Interviewer: What is the target?

Designer: Energy transducer TonB from Pseudomonadota, possibly just one domain of it. TonB passes energy from the inner membrane to transporters in the outer membrane. The binder is a nanobody, numbered sequentially along its chain. The structures here are computed models, and every change in binding is a prediction, not a measurement.

Interviewer: Here are the two starting sequences.
Target: MRWLRQPNGDDYVRFYPQRAMERDQEGSATVECIVDANGRLSCTIISEDPPGWGFGEATLRIARQFQVAPQTSDGRPTQGGRIRRTIRWQLQ
Starting nanobody: EVQLVESGGGLVQPGGSLRLSCAASGRTDSLNYMAWFRQAPGQEREFVAGISVSRGGTLYADSVRGRFTNSRDNSKNTLYLQMNSLRAEDTAVYYCAAAGPNGLAIDSFADLYDYWGQGTLVTVSS

Predicted starting complex, target first:
């Protein structure tokens, strides 16, 4: 899939949930996304582990940094494509 | 740069086990994350398991949690995937992947990984 926009390392730092960072809490979240007509991802939270620390919302924020080209390299539309994505948030 | 070479694939019966290896060479000291992906014929590449090089934290796809274990031997720059209780749906080419700094996260999205191995075939069939 061709990408017009992708997150960078700074995005993972700035979207790390603040309370989790202050408490040295790590966690993970899964989102499921559908590519819209503009190549943006429309996502919902499938799971968080542990819940209550904001990792789902952080993962949604990362997903919003992506923009997909409107066609694949062979000319097929990307709209309606489904992407399931899991992020483990960890402190270094 | 970084080169990744997988090994350990083969034919195994359902319920069996295999251990995959991924040897990393080159400028491996800049890697933060390594992962296994797999691709069955006619399907998209699917995340299997990831590991933080520095901290050892792990991430597993739901379909393999409890059956597969990702681990790394830093002295050999080698990533392992221990696959137990194998099922027919685990049949795929398994790829090792690696990424440099990604900030504070292991991400299951394949396009974020900079380096890829050539793949090793795992076939689970009676």
């Amino acid at each position: 899939m061709r990408w017009l926009r992708q997150p960078n390392g700074d995005d993972y730092v700035r979207f790390y949930p603040q309370r989790a960072m202050e408490r040295d809490q790590e966690g993970s979240a899964t989102v499921e996304c559908i590519v819209d007509a503009n190549g943006r991802l429309s996502c919902t939270i499938i799971s968080e582990d542990p819940p209550g620390w904001g990792f789902g919302e952080a993962t949604l924020r990362i997903a919003r940094q992506f923009q997909v080209a409107p066609q694949t390299s062979d000319g097929r539309p990307t709209q309606g494509g489904r992407i399931r994505r899991t992020i483990r948030w960890q402190l270094q | 740069e970084v080169q990744l070479v997988e090994s350990g694939g083969g034919l195994v019966q359902p319920g069996g086990s295999l251990r995959l290896s991924c040897a990393a060479s080159g400028r491996t000291d800049s890697l933060n994350y390594m992962a296994w992906f797999r691709q069955a014929p006619g399907q998209e590449r699917e995340f299997v398991a990831g590991i933080s090089v520095s901290r050892g934290g792990t991430l597993y796809a739901d379909s393999v949690r409890g059956r597969f274990t990702n681990s790394r031997d830093n002295s050999k720059n080698t990533l392992y995937l221990q696959m137990n209780s194998l099922r027919a749906e685990d049949t795929a080419v398994y790829y090792c992947a690696a990424a440099g700094p990604n900030g504070l996260a292991i991400d299951s999205f394949a396009d974020l990984y900079d380096y890829w191995g050539q793949g090793t075939l795992v076939t689970v069939s009676s």
Where does the nanobody sit?

Designer: Mostly along the target's strand R84 to W89 and the tail after it, Q90 to Q92, with a helix patch around Y12 and V13 and loop residues such as W3 and F66 alongside. CDR3 does most of the work: L104 packs on V13 and Y16, I106 and S108 pair backbone to backbone with the strand, D107 forms a salt bridge with R85, and F109 packs around W3 and F66. From CDR2, R55 and L59 reach the tail and strand.

Interviewer: Start with a triple mutant: G57L and L59F in CDR2, F109H in CDR3. True or false: G57L/L59F/F109H strengthens binding to the target.

Designer: False; predicted binding gets weaker, and the starting design stays the running best. There, G57 only grazes R88 and Q90, L59 packs on T86 and R88, and F109 packs on W3, F66, I83 and R85. The mutant has no reliable modelled placement, so its new contacts can't be read. Histidine is more polar than phenylalanine, which may suit that greasy pocket less, but the three changes can't be separated.

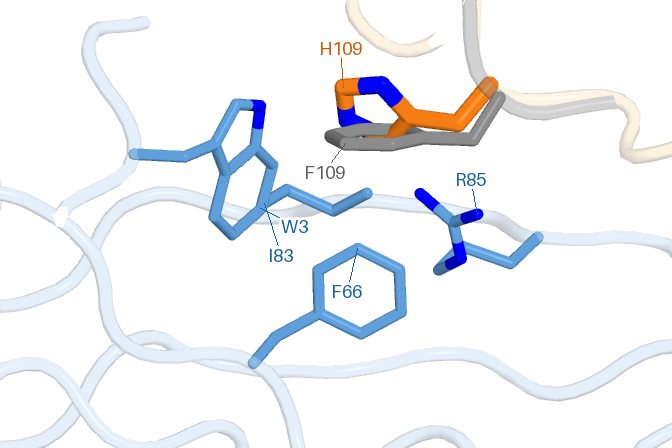
F109H beside the target's W3, F66, I83 and R85, with the old side chain gray, the new one orange and the target blue. Only one of the repeated predictions is pictured each time, with dashes for its possible hydrogen bonds; the description keeps to bonds found in a majority of the models.

Interviewer: Next, a single change in CDR3, where L104 packs on V13 and Y16. Does L104R sacrifice binding strength?

Designer: Yes, some strength is sacrificed, by prediction, and the running best stays. L104 also pairs its backbone with Q90. The model doesn't settle on a pose for the arginine, but a likely reason is that a charged side chain replaces a greasy one against V13.

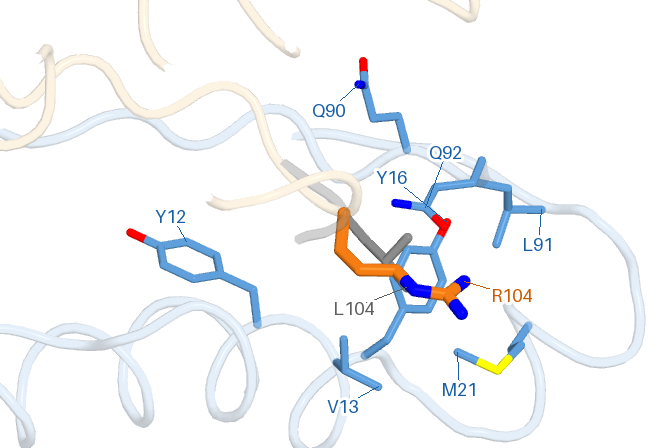
L104R near the target's Y12, V13, Y16, M21, Q90, L91 and Q92.

Interviewer: Back to F109, this time as methionine. Would F109M tighten or loosen the grip on the target?

Designer: Neither, likely; the two are predicted to be about equal, so the running best is kept. M109 still packs on W3, F66 and R85, losing only I83. Elsewhere L104 picks up Y12 while A105 loses W89. Methionine is also large and hydrophobic, which probably explains why it substitutes so well.

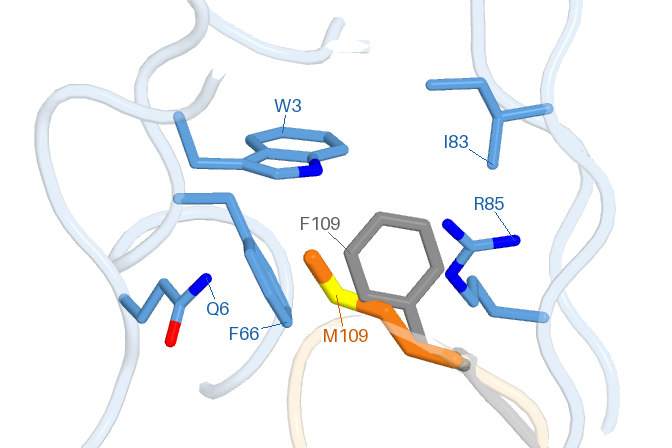
F109M near the target's W3, Q6, F66, I83 and R85.

Interviewer: A105 is a small CDR3 residue resting on Y12 and W89. Can the A105W variant out-bind the running best?

Designer: No, it's predicted to fall short, and the running best stands. The mutant's pose is uncertain, so there are no new contacts to trust. My inference is size: tryptophan is far bulkier than alanine, and the space beside those two aromatic residues may not take it.

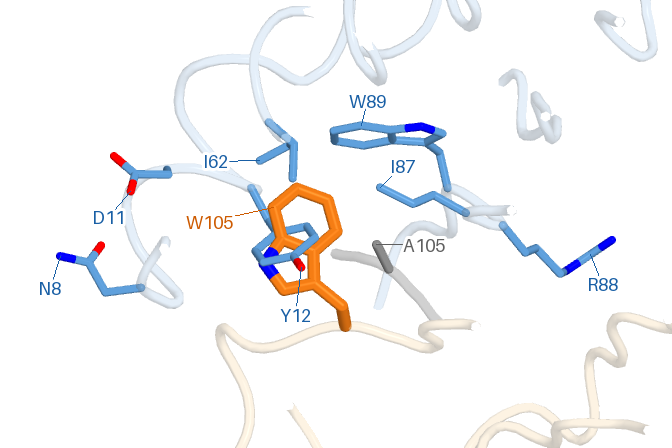
A105W, laid onto the earlier design's pose, near the target's N8, D11, Y12, I62, I87, R88 and W89.

Interviewer: Now three together: L59Y in CDR2, with I106K and D107W in CDR3. Say what L59Y/I106K/D107W does to the interaction with the target.

Designer: It loosens the interaction, by prediction, so nothing carries forward. L59 had packed on T86 and R88. I106 had paired its backbone with R88 and packed on R88 and Q90. D107 had hydrogen-bonded to Y12 and bridged to R85. The mutant gives no dependable pose. Tryptophan can't supply the negative charge that R85 met, a plausible part of the loss, though no single change can be blamed.

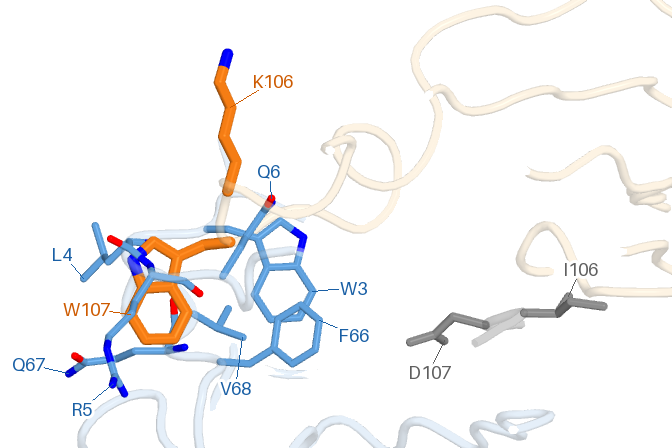
D107W and I106K, laid onto the earlier design's pose, near the target's W3, L4, R5, Q6, F66, Q67 and V68.

Interviewer: I106 again, alone, as proline. True or false: I106P strengthens binding to the target.

Designer: False; binding is predicted to get weaker, and the running best is unchanged. I106 pairs its backbone with R88 while its side chain covers R88 and Q90. The model can't place the mutant with confidence. Proline has a rigid ring and no backbone N–H, so it is probably a poor choice where the backbone does the pairing.

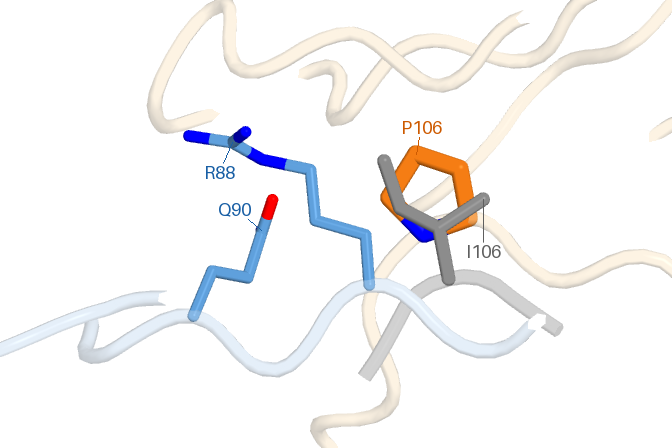
I106P, laid onto the earlier design's pose, near the target's R88 and Q90.

Interviewer: Another triple: R55N in CDR2, A105I and I106R in CDR3. Does R55N/A105I/I106R sacrifice binding strength?

Designer: Yes, the mutant is predicted to be weaker, and the running best remains. R55 had hydrogen-bonded to the backbone of L91 and Q92, A105 had rested on Y12 and W89, and I106 had covered R88 and Q90. No clear pose replaces them. Putting arginine at 106 brings positive charge near the target's R88, which may repel it, but the shares of the three changes stay unknown.

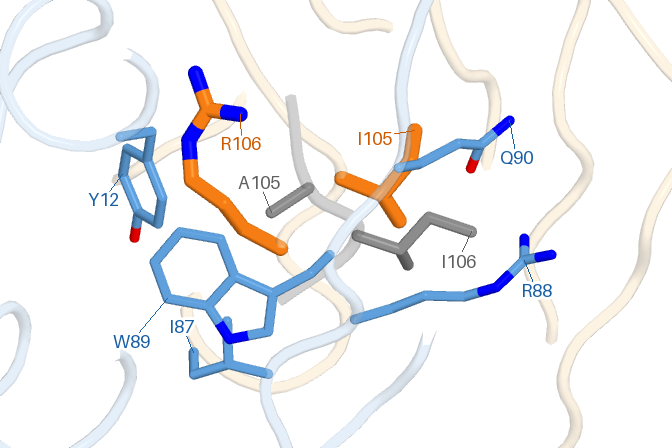
A105I and I106R near the target's Y12, I87, R88, W89 and Q90.

Interviewer: Then L59H in CDR2 with N102L and D107Y in CDR3. Would L59H/N102L/D107Y tighten or loosen the grip on the target?

Designer: Loosen it, according to the prediction; the running best stays. L59 had packed on T86 and R88, N102 had only grazed G9 and Y12, and D107 had held R85 and Y12. The new contacts are unresolved. Tyrosine lacks aspartate's charge, so losing the bridge to R85 is a reasonable suspect, though not an isolated one.

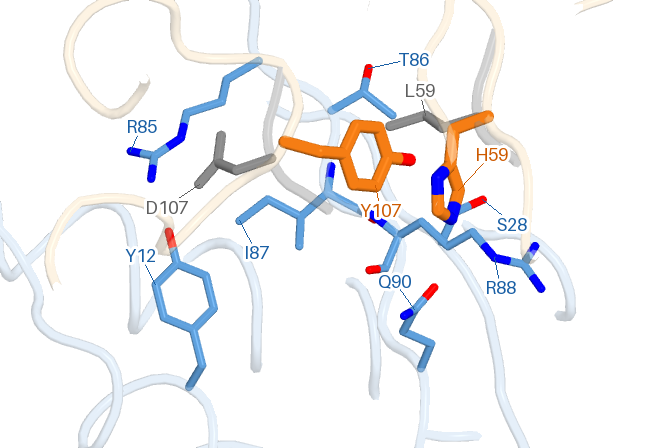
D107Y and L59H, laid onto the earlier design's pose, near the target's Y12, S28, R85, T86, I87, R88 and Q90.

Interviewer: A subtler swap at 107 comes with N32H in CDR1 and L59F in CDR2. Can the N32H/L59F/D107N variant out-bind the running best?

Designer: No, it falls short in the prediction, and the running best holds. N32 had barely reached Q92, L59 had packed on T86 and R88, and D107 had bridged to R85. Again the modelled pose is unreliable. Asparagine is close to aspartate in size but uncharged, so it can't form that salt bridge; how much this matters beside the other two changes is unclear.

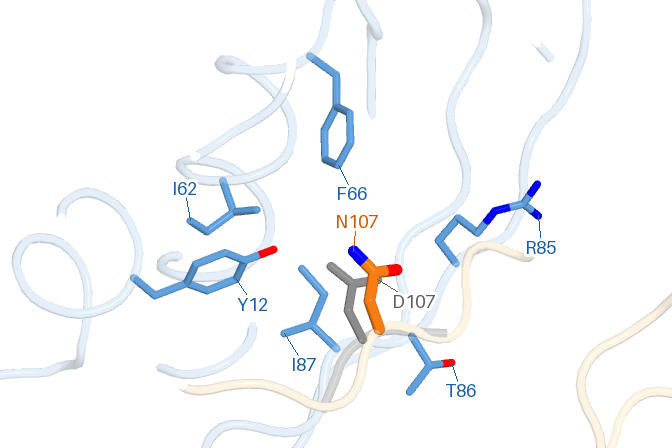
D107N near the target's Y12, I62, F66, R85, T86 and I87.

Interviewer: The next mutant combines Y33T in CDR1, S52G in CDR2 and A99R at the start of CDR3. Say what Y33T/S52G/A99R does to the interaction with the target.

Designer: It tightens the interaction, by a large predicted margin, and becomes the new running best. Y33 had only brushed Q90 and Q92; T33 hydrogen-bonds to Q90, taking over from S52, whose own bond to Q90 is gone in G52. R99 just touches Y12. Nearby, R55 gains a salt bridge with D24, S54 reaches Q92 and N102 packs on G9. Against that, T58 loses its backbone bond to R88 and A105 loses W89. The new bridge between opposite charges may help, but the gain belongs to the trio.

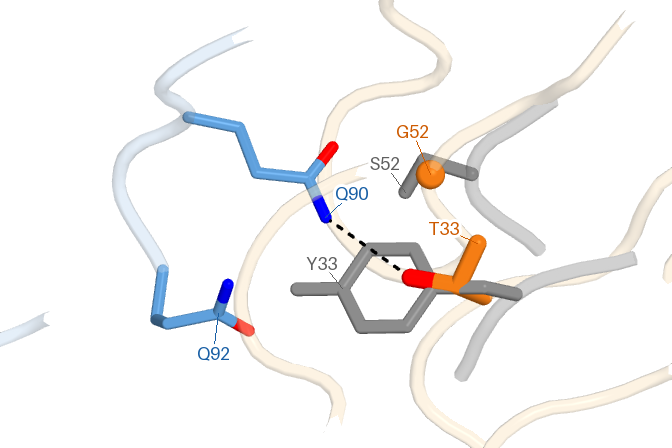
Y33T and S52G near the target's Q90 and Q92.

Interviewer: R55 now bridges to D24 and bonds to the backbone of L91. Take it away: true or false, R55G strengthens binding to the target?

Designer: False; predicted binding gets much weaker, so R55 stays in the running best. Glycine has no side chain to replace the bridge, the hydrogen bond or the packing on L91, and G55 makes no lasting contact. T33 also loses its bond to Q90, and S54 loses Q92. New contacts from R99, N102 and I106 don't make up for it. As a single change, this points to R55 itself, most likely through its charge and reach.

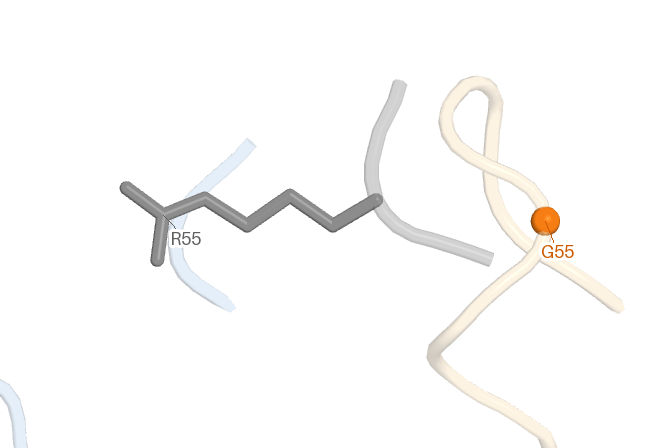
R55G, with the old binder laid onto the new pose and no target residue close enough to be drawn.

Interviewer: In CDR3, N102 now packs on G9 and hydrogen-bonds to its backbone. Does N102R sacrifice binding strength?

Designer: Yes, a great deal, in the prediction, and N102 is retained. R102 still packs on G9, but the hydrogen bond is gone. Arginine is longer and charged, so it probably can't take the asparagine's place neatly. That one lost bond seems a thin explanation for so large a drop.

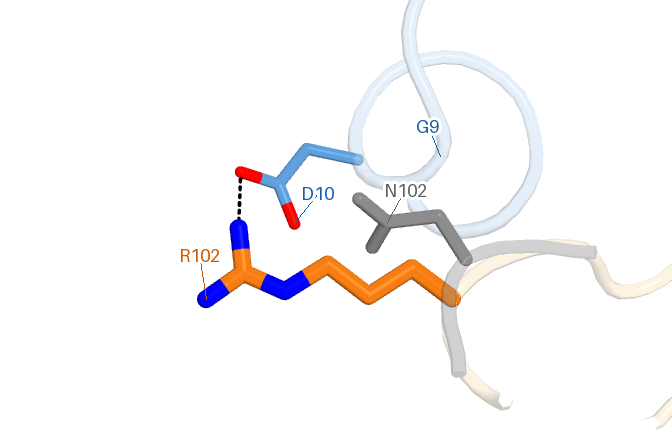
N102R, with the old binder laid onto the new pose, near the target's G9 and D10.

Interviewer: N32 in CDR1 sits at the edge, near Q90 and Q92. Would N32S tighten or loosen the grip on the target?

Designer: Tighten it, by prediction, and N32S joins the running best. The puzzle is that S32 touches Q90 and Q92 as lightly as N32 did. The differences lie in CDR3: G103's backbone now bonds to Q90, I106 packs on Q90 and F109 reaches P7, while N102 lets go of G9 and F109 of R85. Serine is smaller, but the contacts don't show how that would cause these shifts.

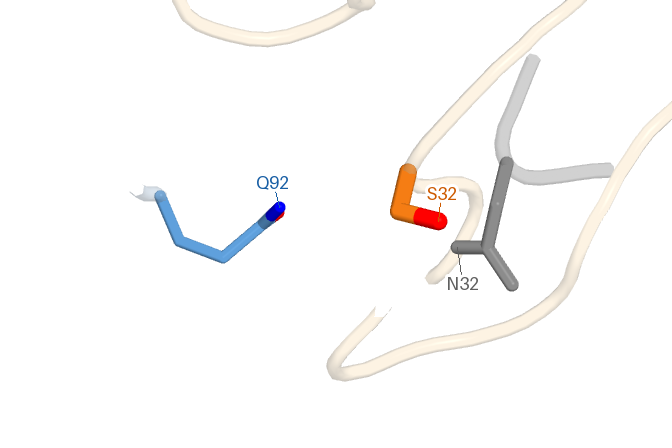
N32S near the target's Q92.

Interviewer: L104R was tried on the starting design. Can the L104R variant out-bind the running best now?

Designer: No, it's predicted to fall far short, and L104 stays. This time the pose is readable, and it shifts. R104 packs on Y12, V13 and Q92, but Y16 and the backbone pairing with Q90 are lost. G103 drops its bond to Q90, and F109 drops Q6 and P7. Leucine's uncharged, greasy side chain probably suits V13 and Y16 better.

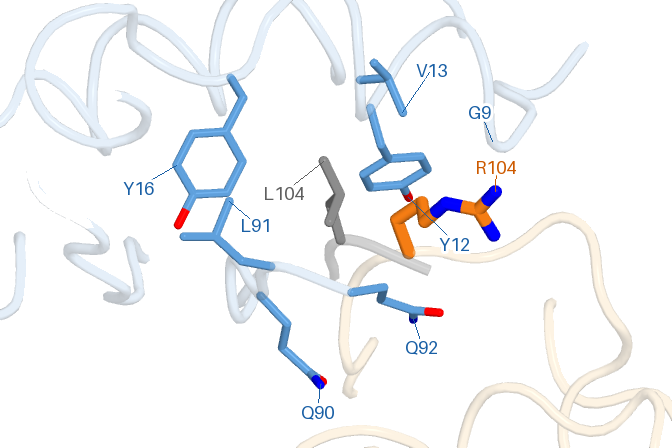
L104R near the target's G9, Y12, V13, Y16, Q90, L91 and Q92.

Interviewer: The same arginine again, now with two CDR3 neighbors changed, G103I and F109D. Say what G103I/L104R/F109D does to the interaction with the target.

Designer: It loosens the interaction, by prediction, and the running best stands. R104 keeps the backbone pairing with Q90 and adds a hydrogen bond to Q92, and D109 bonds to W3. But G103's backbone bonds to Q90 and Q92 disappear, F109's packing on Q6, P7 and F66 goes, R55 loses its bridge to E26, and D107 loses Y12. Polar gains seem not to repay the lost greasy packing, though the changes can't be untangled.

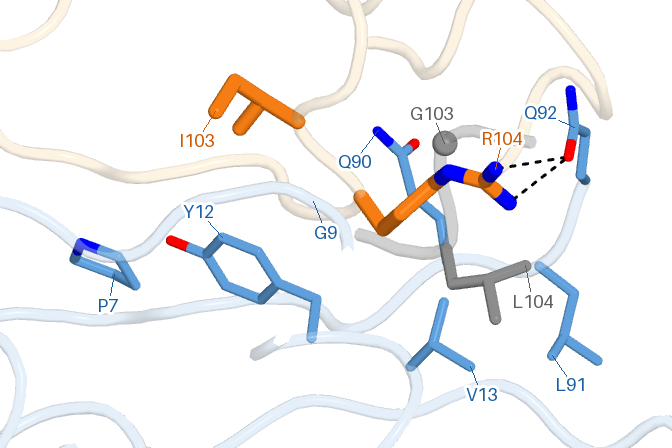
L104R and G103I near the target's P7, G9, Y12, V13, Q90, L91 and Q92.

Interviewer: Last, three in CDR3: N102G, G103I and L112E. True or false: N102G/G103I/L112E strengthens binding to the target.

Designer: False; binding is predicted to get weaker, and the running best is kept. E112 looks attractive, with a salt bridge to R85, a hydrogen bond to Q6 and packing on F66, where L112 had packed on Y12. Yet G103's backbone bonds to Q90 and Q92 are gone, and so is D107's bond to Y12. E112 may compete with D107 for R85, since both are acidic, but that is a guess about a bundle.

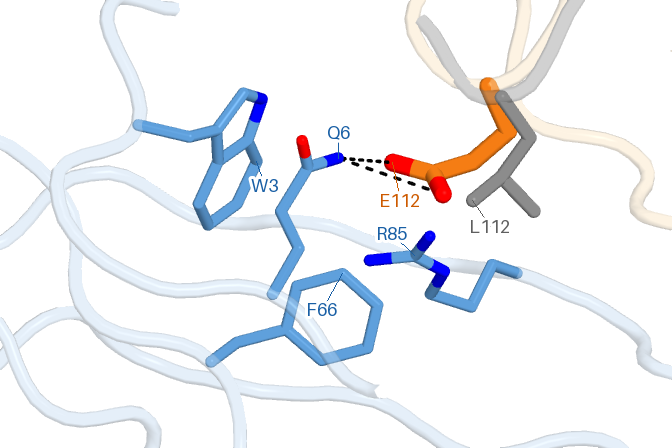
L112E, with the old binder laid onto the new pose, near the target's W3, Q6, F66 and R85.

Interviewer: So which design ends up best?

Designer: The starting nanobody with N32S, Y33T, S52G and A99R, predicted to bind far better than the start. Whether it really binds is unknown.
Final nanobody: EVQLVESGGGLVQPGGSLRLSCAASGRTDSLSTMAWFRQAPGQEREFVAGIGVSRGGTLYADSVRGRFTNSRDNSKNTLYLQMNSLRAEDTAVYYCAARGPNGLAIDSFADLYDYWGQGTLVTVSS

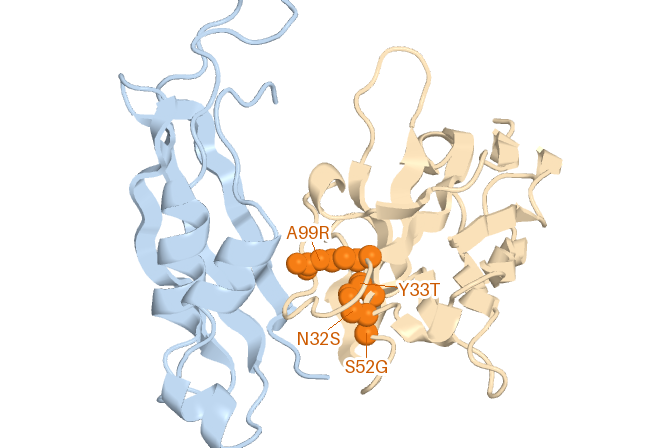
The whole final complex, with the target pale blue, the binder pale orange and the side chains that differ from the start as orange spheres.

Interviewer: What does this target want from a binder?

Designer: The predictions favor a long, positive side chain at 55, where R55 meets the target's D24 and E26 and the backbone of its tail; glycine there costs a lot. They favor a greasy residue at 104 against V13 and Y16, since arginine does worse every time, twice on its own. At 106, isoleucine suits the pairing with R88, and proline is best avoided; lysine and arginine also appear only in weaker mutants, but in company.

At 105, keep it small: tryptophan alone is worse. At 109, phenylalanine and methionine look interchangeable, so bulk and greasiness seem to matter more than an aromatic ring. At 102, avoid arginine, though contact with G9 isn't clearly essential, because the best design largely gives it up.

Other lessons are softer, because the changes came in groups. Aspartate at 107 suits R85, and every replacement sits in a weaker mutant. The same goes for leucine at 59 and glycine at 103, whose backbone bonds to Q90 and Q92. Near Q90, threonine at 33 is favored as part of a successful trio, and serine at 32 on its own, for reasons the contacts leave open. Above all, a new salt bridge or hydrogen bond isn't enough if it disturbs the contacts already holding the strand and tail.